The target is a DUF3786 domain-containing protein from Desulfitobacteriaceae: MTTESQKKYRDALEHAKSEFAKRSFSKILELSGAASYDESSLVLGYGGELYRVWYPEGEITPCEDITDHILILQYLTEVCGVQPTGRWISFRELPGGNNHYGAFKLEAMDPLAKHFGNSPEKFETICQKLKGKKLAMGDIAYTIEVLPKLELALILWLADDEWPAKANILYDATASMHLNTEGLEVMAINLVEKMVAKTSIL

The starting design is a 76-residue minibinder: DLVDIDEDMSVEEIFDAFKDYVEANADLDDEEEVEAYFELFLDDVAENDLDVVKIDELISAFMRFFKRLIRRLRRR

A model of the two together, with the target as the first chain:
């Protein structure tokens, strides 16, 4: 990560912390699907792991990735009370999604296909570890609850010896009510990266 | 857009239009060109206002078609 990128992310994190502190703790607990830990902290499930978040400071443990830190705080700040519906929409259907679709394909969908398109058993194992539910789309697909109000559908068409795999990633129809399109894009990219990292440990 | 897609078209009609296009315009003996048309079809389908179930069915049909085509080319 370059020095300019480090400053950009630090500035974004400080902004996310500032906005997080403006939302009342009781409202965060009411809407987010997080659980109270004590009077000044909560526990949130994200990408199959548990995170403790301190209010109002916005410090997070564990905190291994600044983009996850920013994303978690943005989610806690912006989430509303609408529940996921299980109805799927494409990334292009998100506000401004057309402008970001090329990056979304290169950074989320293509890596998903590349790393799992020849390894359906590893894909299933990791999706099941994430408590995913099987979905009847593509050759193999799972729904993943990445954050309590934000679900993704991960869909694979498997490779063979002579033809490459393809992937699609869909959002629950309510997703843009809880995060803006940039946040939703980062969420999918980071989930795929975490899934790839878990495959390397297996 | 390689094919004019109408939202009232069935999956079969859309698939057949793309199949006819590639059979008419592509060098089917050139595997890299065949793959390039597949990618263009996926992009074209994604750019249209089709529902996600129809898109899923189209991608499945394209995967089966191109897999069979490449197998035939390699067995000749």
């Amino acid at each position: 990560m370059t020095t300019e990128s480090q400053k950009k992310y630090r500035d974004a994190l400080e902004h996310a912390k500032s906005e997080f502190a403006k939302r009342s703790f009781s409202k965060i607990l009411e809407l987010s699907g997080a659980a109270s830990y004590d009077e000044s902290s909560l526990v949130l499930g994200y990408g199959g792991e548990l995170y403790r978040v301190w209010y109002p400071e916005g410090e997070i443990t564990p905190c291994e990735d600044i983009t996850d830190h920013i994303l978690i705080l943005q989610y806690l700040t912006e989430v509303c009370g609408v529940q996921p519906t299980g109805r799927w929409i494409s990334f292009r259907e998100l506000p401004g999604g057309n402008n970001h679709y090329g990056a979304f394909k290169l950074e989320a969908m293509d890596p998903l296909a590349k790393h799992f398109g020849n390894s359906p058993e590893k894909f299933e194992t990791i999706c099941q570890k994430l408590k995913g539910k099987k979905l009847a789309m593509g050759d193999i697909a799972y729904t993943i609850e990445v954050l309590p109000k934000l679900e993704l559908a991960l869909i694979l068409w498997l490779a063979d010896d002579e033809w490459p795999a393809k992937a699609n990633i869909l959002y629950d129809a309510t997703a843009s009510m809880h995060l803006n399109t940039e946040g939703l894009e980062v969420m999918a990219i980071n989930l795929v990266e975490k899934m790839v990292a878990k495959t390397s440990i297996l | 857009d390689l094919v004019d897609i109408d939202e009232d078209m069935s999956v079969e009609e859309i698939f057949d239009a793309f199949k006819d296009y590639v059979e008419a315009n592509a060098d089917l003996d050139d595997e890299e060109e065949v793959e390039a048309y597949f990618e263009l079809f996926l992009d074209d389908v994604a750019e249209n206002d089709l529902d996600v179930v129809k898109i899923d069915e189209l991608i499945s049909a394209f995967m089966r078609f191109f897999k069979r085509l490449i197998r035939r080319l390699r067995r000749r």

The site spans strands bearing the target's Trp157, Lys166 and Leu170, loops bearing Trp88, Met137, Gly138, Asp160, Glu162 and Trp163, and a helix bearing Arg92 and Glu93. The binder faces it with its second and third helices. Below, residues numbered up to 76 are the binder's, and higher numbers are the target's.

Each step edits the best design so far, called the template, and is compared with it. All structures and outcomes are a model's predictions rather than laboratory measurements.

Step 1. Is the Phe38Arg and Asp56Trp variant a gain, a loss or neutral for predicted binding?

Prediction: A large loss. In the template, Phe38 on helix 2 rests against the target's Trp163 and Lys166, while Asp56 on helix 3 touches Met137 and Trp157 and hydrogen-bonds to the Gly138 backbone. The variant cannot be placed reliably. A positive charge beside Lys166, a bulky ring beside Gly138, or both may be responsible.

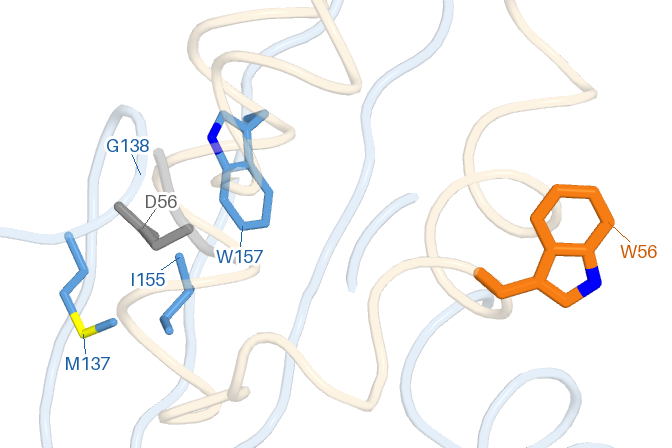
Asp56Trp laid onto the template's pose, with the old side chain gray, the new one orange, and target Met137, Gly138 and Trp157 blue. Here and below, any dashes link polar atoms that lie close in one sampled model; the description keeps to bonds found in a majority of the models.

Step 2. Is the Leu42Ala and Glu47Leu variant expected to outperform the template?

Prediction: No, it is on par. On helix 2, Ala42 gives up most of leucine's contact with the target's Lys166. Leu47 meets Tyr101, where glutamate only grazed Arg92, and the binder's Asp49 gains a salt bridge to Arg92. These changes may offset one another.

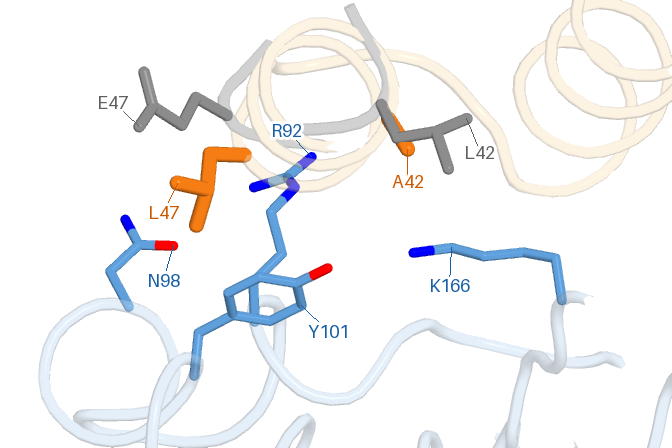
Leu42Ala and Glu47Leu with target Arg92, Tyr101 and Lys166.

Step 3. Is predicted binding gained or reduced with Asn48Ser?

Prediction: Gained, by a wide margin. Neither residue at this loop position makes lasting contact with the target, so the contacts do not explain the result. Serine may suit the turn between the helices better. Ser48 enters the template.

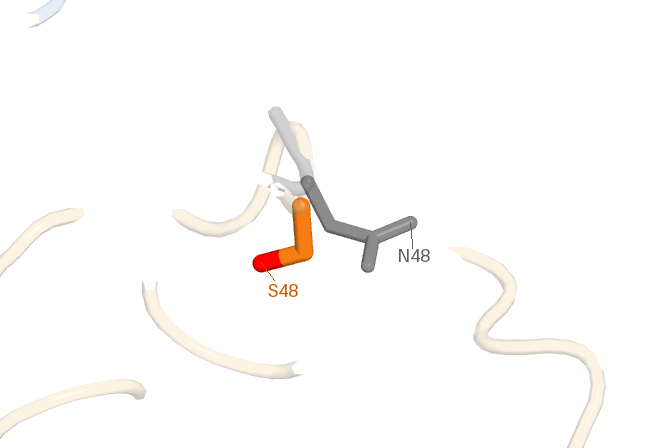
Asn48Ser, with no target residue near enough to draw.

Step 4. How should Ile70Asn be labelled for predicted binding: gain, loss or neutral?

Prediction: Neutral. Both side chains lie against the target's Trp163 from helix 3, and the binder's Arg74 gains a salt bridge to Glu162. The position seems to tolerate a polar residue, but the template keeps Ile70.

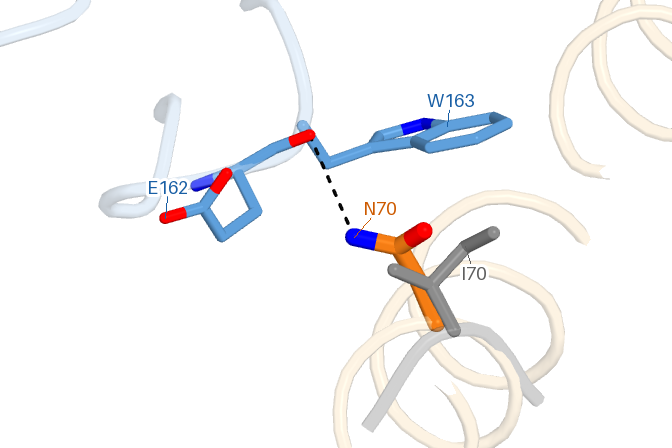
Ile70Asn with target Glu162 and Trp163.

Step 5. Does the Val34Leu and Val52Gln variant outperform the template in modelled binding?

Prediction: Yes, it does. Gln52 on helix 3 keeps valine's contacts with the target's Trp88, Ile89, Ser90 and Leu170, and its amide adds a hydrogen bond to Glu93. Leu34 on helix 2 brushes Trp163, where valine had no stable contact. The new bond is a plausible cause, though neither edit is tested alone. Both are carried forward.

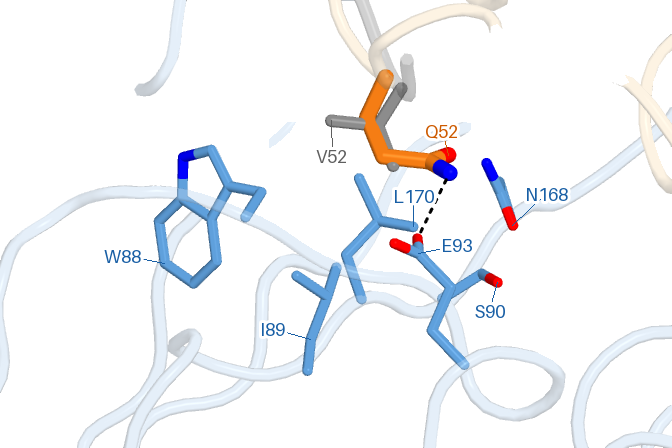
Val52Gln with target Trp88, Ile89, Ser90, Glu93 and Leu170.

Step 6. Do Gln52Asp and Asp56Gln together raise or reduce predicted binding?

Prediction: They reduce it sharply. No dependable pose emerges. Asp52 would replace a hydrogen-bond donor with a negative charge near the target's Glu93, and the longer Gln56 may not fit against the Gly138 backbone.

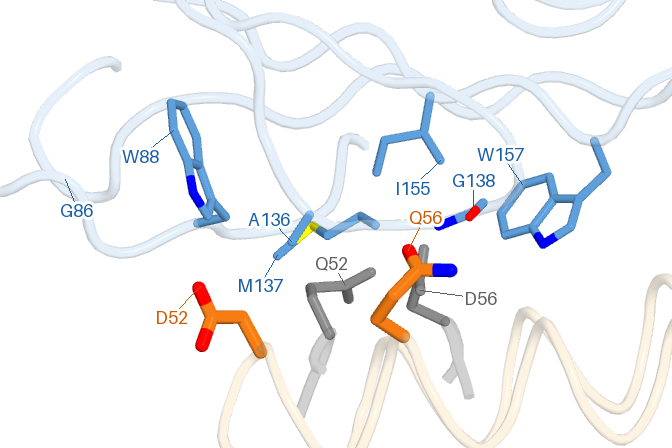
Gln52Asp and Asp56Gln with target Trp88, Met137, Gly138 and Trp157.

Step 7. Is Glu47Asp with Gln52Phe a predicted gain, a loss or neutral?

Prediction: A large loss. The binder's placement becomes uncertain. Phenylalanine cannot reproduce glutamine's hydrogen bond to the target's Glu93 and may crowd Trp88. Glu47 only skims Arg92 in the template, but shortening it could also contribute.

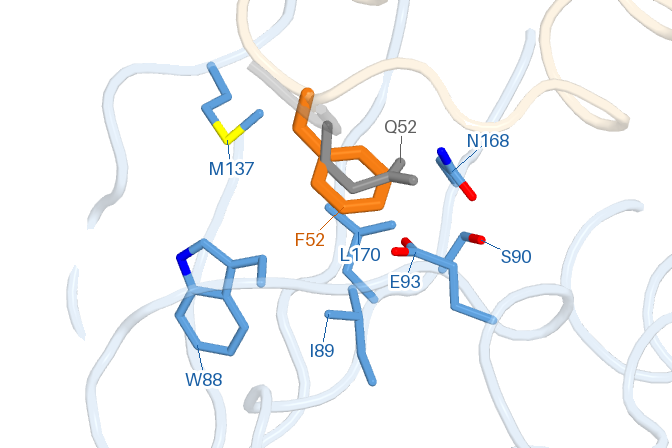
Gln52Phe with target Trp88, Glu93 and Leu170.

Step 8. Is the Asp56Asn and Lys67Arg variant expected to bind better than the template?

Prediction: No, it falls far behind. Asn56 still touches the target's Trp157 but loses Met137 and the Gly138 hydrogen bond. On helix 3, Arg67 retains lysine's bond to the Leu158 backbone and its contacts with Asp160 and Trp163, adding salt bridges to Asp139 and Asp160. The binder's Arg71 and Arg74 gain contacts too. The losses at 56 may outweigh all this, although Arg67 could carry its own cost.

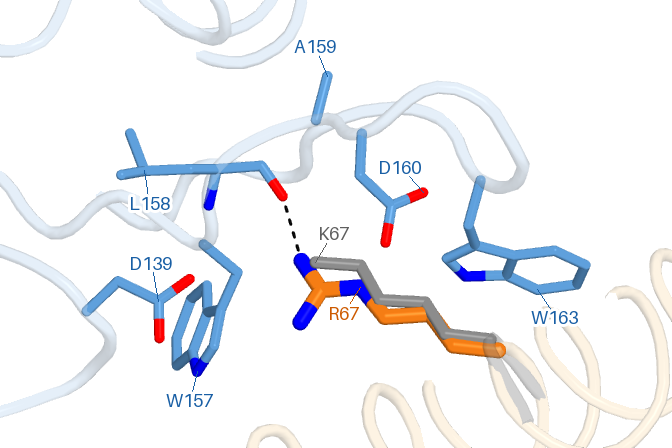
Lys67Arg with target Asp139, Leu158, Asp160 and Trp163.

Step 9. Is modelled binding gained or reduced with Phe38Tyr and Ser48Asp?

Prediction: Greatly reduced. There is no trustworthy pose to interpret. Tyrosine's hydroxyl may fit poorly beside the target's Trp163 and Lys166, and Asp48 removes the serine favored in step 3.

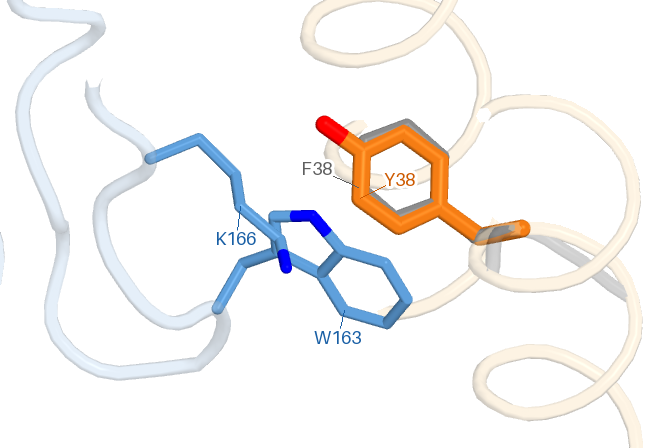
Phe38Tyr laid onto the template's pose, with target Trp163 and Lys166.

Step 10. Does Glu39Gln count as a gain, a loss or neutral for computed binding?

Prediction: A large loss. Glu39 on helix 2 forms a salt bridge with the target's Lys166, whereas Gln39 holds no consistent contact. Because the two side chains are similar in size, this single edit suggests that the negative charge matters.

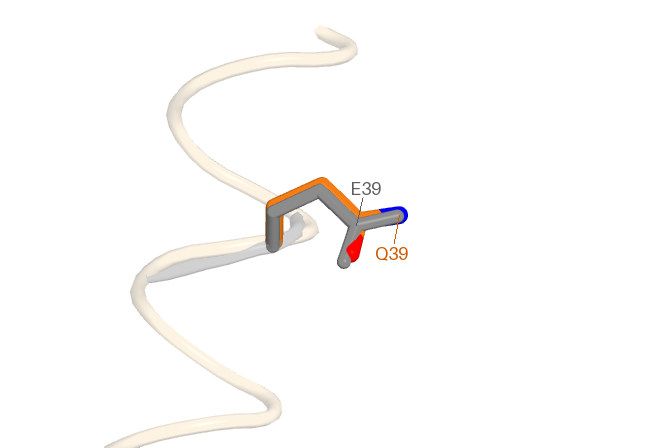
Glu39Gln, with the old binder laid onto the new pose and no target residue close enough to show.

Step 11. Does Phe38Tyr with Lys67Arg outperform the template in predicted binding?

Prediction: No, it underperforms badly. Tyr38 keeps the target's Trp163 but loses Lys166, and the salt bridge from Glu39 to Lys166 disappears. Arg67 preserves lysine's contacts and pairs with Asp160, while the binder's Arg71 pairs with Glu162 and Ile59 reaches Lys166. Given step 10, the broken Glu39 bridge is a likely cause, though neither edit is isolated.

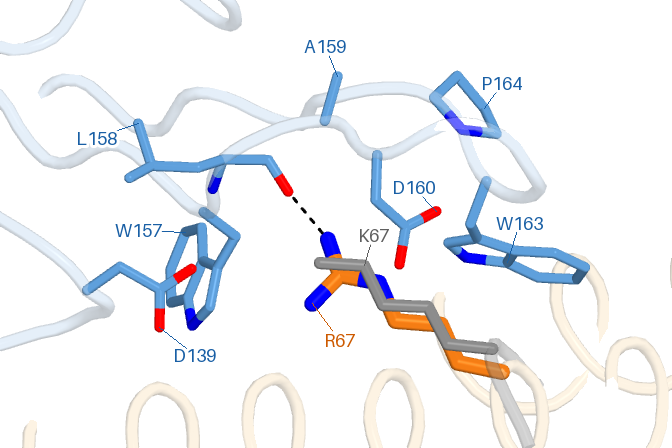
Lys67Arg with target Leu158, Asp160 and Trp163.

Step 12. Is predicted binding gained or reduced with Leu42Val and Arg71His?

Prediction: Gained. The smaller Val42 only grazes the target's Lys166. Late in helix 3, His71 trades arginine's salt bridge with Asp160 for packing and a hydrogen bond with Glu162. A compact polar ring may suit this loop, but the credit cannot be divided. Both edits join the template.

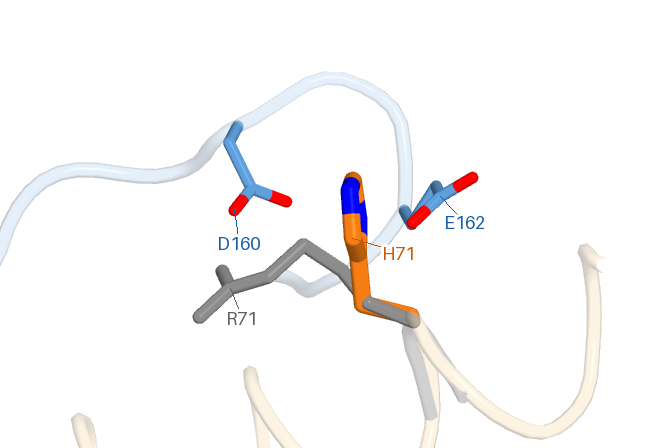
Arg71His with target Asp160 and Glu162.

Step 13. Which label fits the predicted binding of Phe38Ser with Gln52Thr: gain, loss or neutral?

Prediction: Loss, and a large one. The model finds no convincing arrangement. Serine lacks the ring that covers the target's Trp163 and Lys166, and threonine is probably too short to reach Glu93.

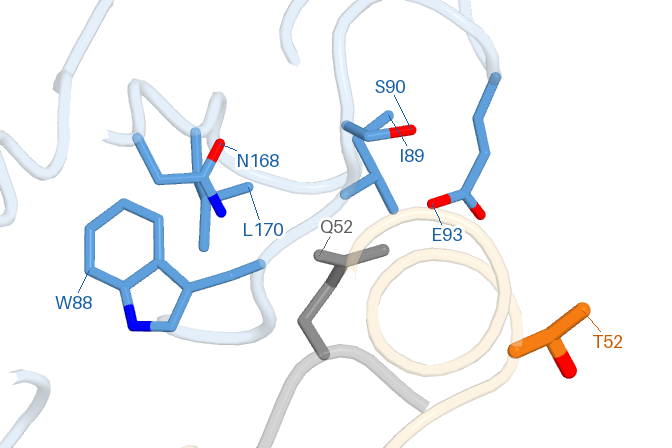
Gln52Thr laid onto the template's pose, with target Trp88, Glu93 and Leu170.

Step 14. Is the Leu34Trp and Met63Phe variant expected to outperform the template?

Prediction: No, it does far worse. The template's flexible Met63 on helix 3 lies against the target's Trp157 and Trp163, while Leu34 just reaches Trp163. Rigid rings at either position may crowd these tryptophans, but the variant's pose is too uncertain to tell.

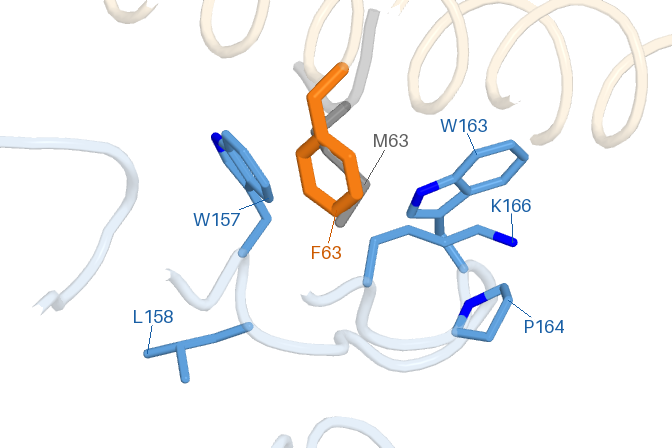
Met63Phe with target Trp157, Trp163 and Lys166.

Step 15. Is computed binding gained or reduced with Ile59Met?

Prediction: Neither; it is about the same. Met59 on helix 3 keeps isoleucine's contact with the target's Trp157 and adds Lys166. Either hydrophobic side chain seems adequate, and Ile59 stays.

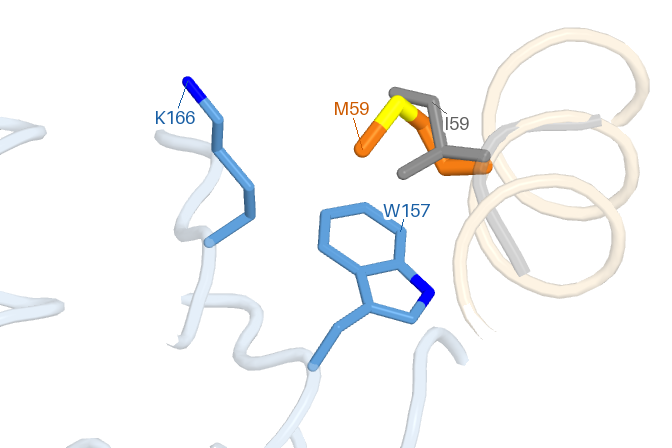
Ile59Met with target Trp157 and Lys166.

Step 16. Is Asp56Gln with Ala61Pro a gain, a loss or neutral for modelled binding?

Prediction: A large loss. The variant has no reliable placement. Gln56 may forfeit the bond to the target's Gly138. Ala61 makes no persistent target contact, but proline lacks a backbone amide hydrogen and could distort helix 3.

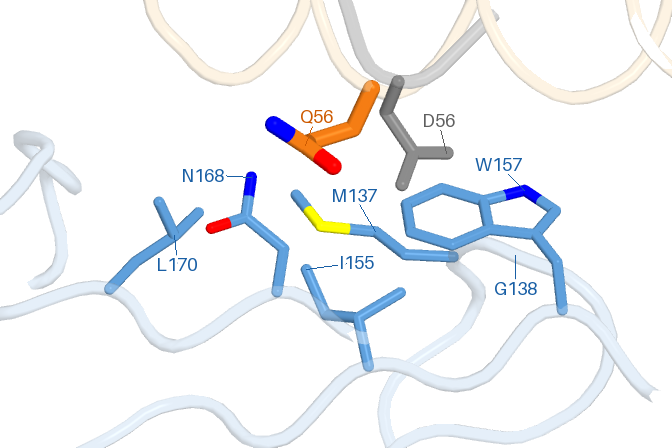
Asp56Gln with target Met137, Gly138 and Trp157.

Step 17. Does Phe38Tyr with Asp56Gln surpass the template in predicted binding?

Prediction: No, it falls far short. Tyr38 again loses the target's Lys166. Gln56 keeps Met137 but exchanges Trp157 and the Gly138 bond for Ile155, Leu170 and a hydrogen bond to Asn168. Elsewhere, the binder's Glu47 stops packing against Arg92, and Lys67 swaps packing for a salt bridge with Asp160. Both edits may contribute.

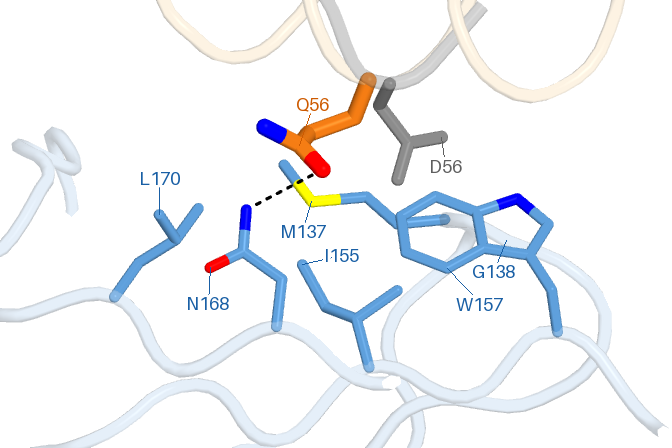
Asp56Gln with target Met137, Ile155, Asn168 and Leu170.

Step 18. Is predicted binding gained or reduced with Asp56Gln alone?

Prediction: Reduced. Gln56 keeps the target's Met137 and Trp157 and adds Ile155, Leu170 and a bond to Asn168, while the binder's Asp43 pairs with Arg92. These gains apparently cannot replace aspartate's lost bond to the Gly138 backbone. The drop is milder than in steps 16 and 17, suggesting that Pro61 and Tyr38 each added harm.

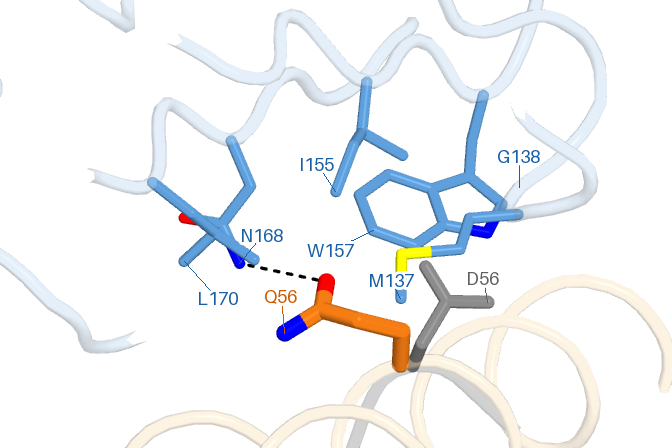
Asp56Gln with target Gly138, Ile155, Trp157 and Asn168.

The best design comes from step 12. It carries Val34Leu, Leu42Val, Asn48Ser, Val52Gln and Arg71His, has a confidently modelled interface, and is predicted to bind far better than the start.

Its sequence is: DLVDIDEDMSVEEIFDAFKDYVEANADLDDEEELEAYFELFVDDVAESDLDQVKIDELISAFMRFFKRLIHRLRRR

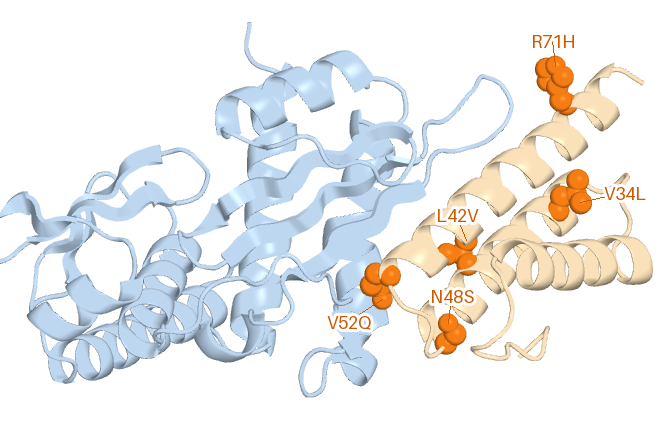
The final complex, with the target pale blue, the binder pale orange, and side chains that differ from the start as orange spheres.

Against this target, the predictions favor phenylalanine at binder position 38 against Trp163 and Lys166, glutamate at 39 to pair with Lys166, and aspartate at 56 to bond with the Gly138 backbone. Serine is favored in the loop at 48. Evidence from paired edits supports glutamine at 52 for Glu93, methionine at 63 against both tryptophans, lysine at 67 by Leu158 and Asp160, and histidine at 71 for Glu162. Positions 42, 59 and 70 appear more tolerant.

The predictions argue against neutralizing the acids at 39 or 56, replacing Phe38 even with tyrosine, or putting proline within helix 3. More tentatively, they disfavor aspartate, phenylalanine or threonine at 52, and large rings at both 34 and 63. Preserving the interactions with the target's Lys166 and Gly138 appears to matter more than adding contacts elsewhere.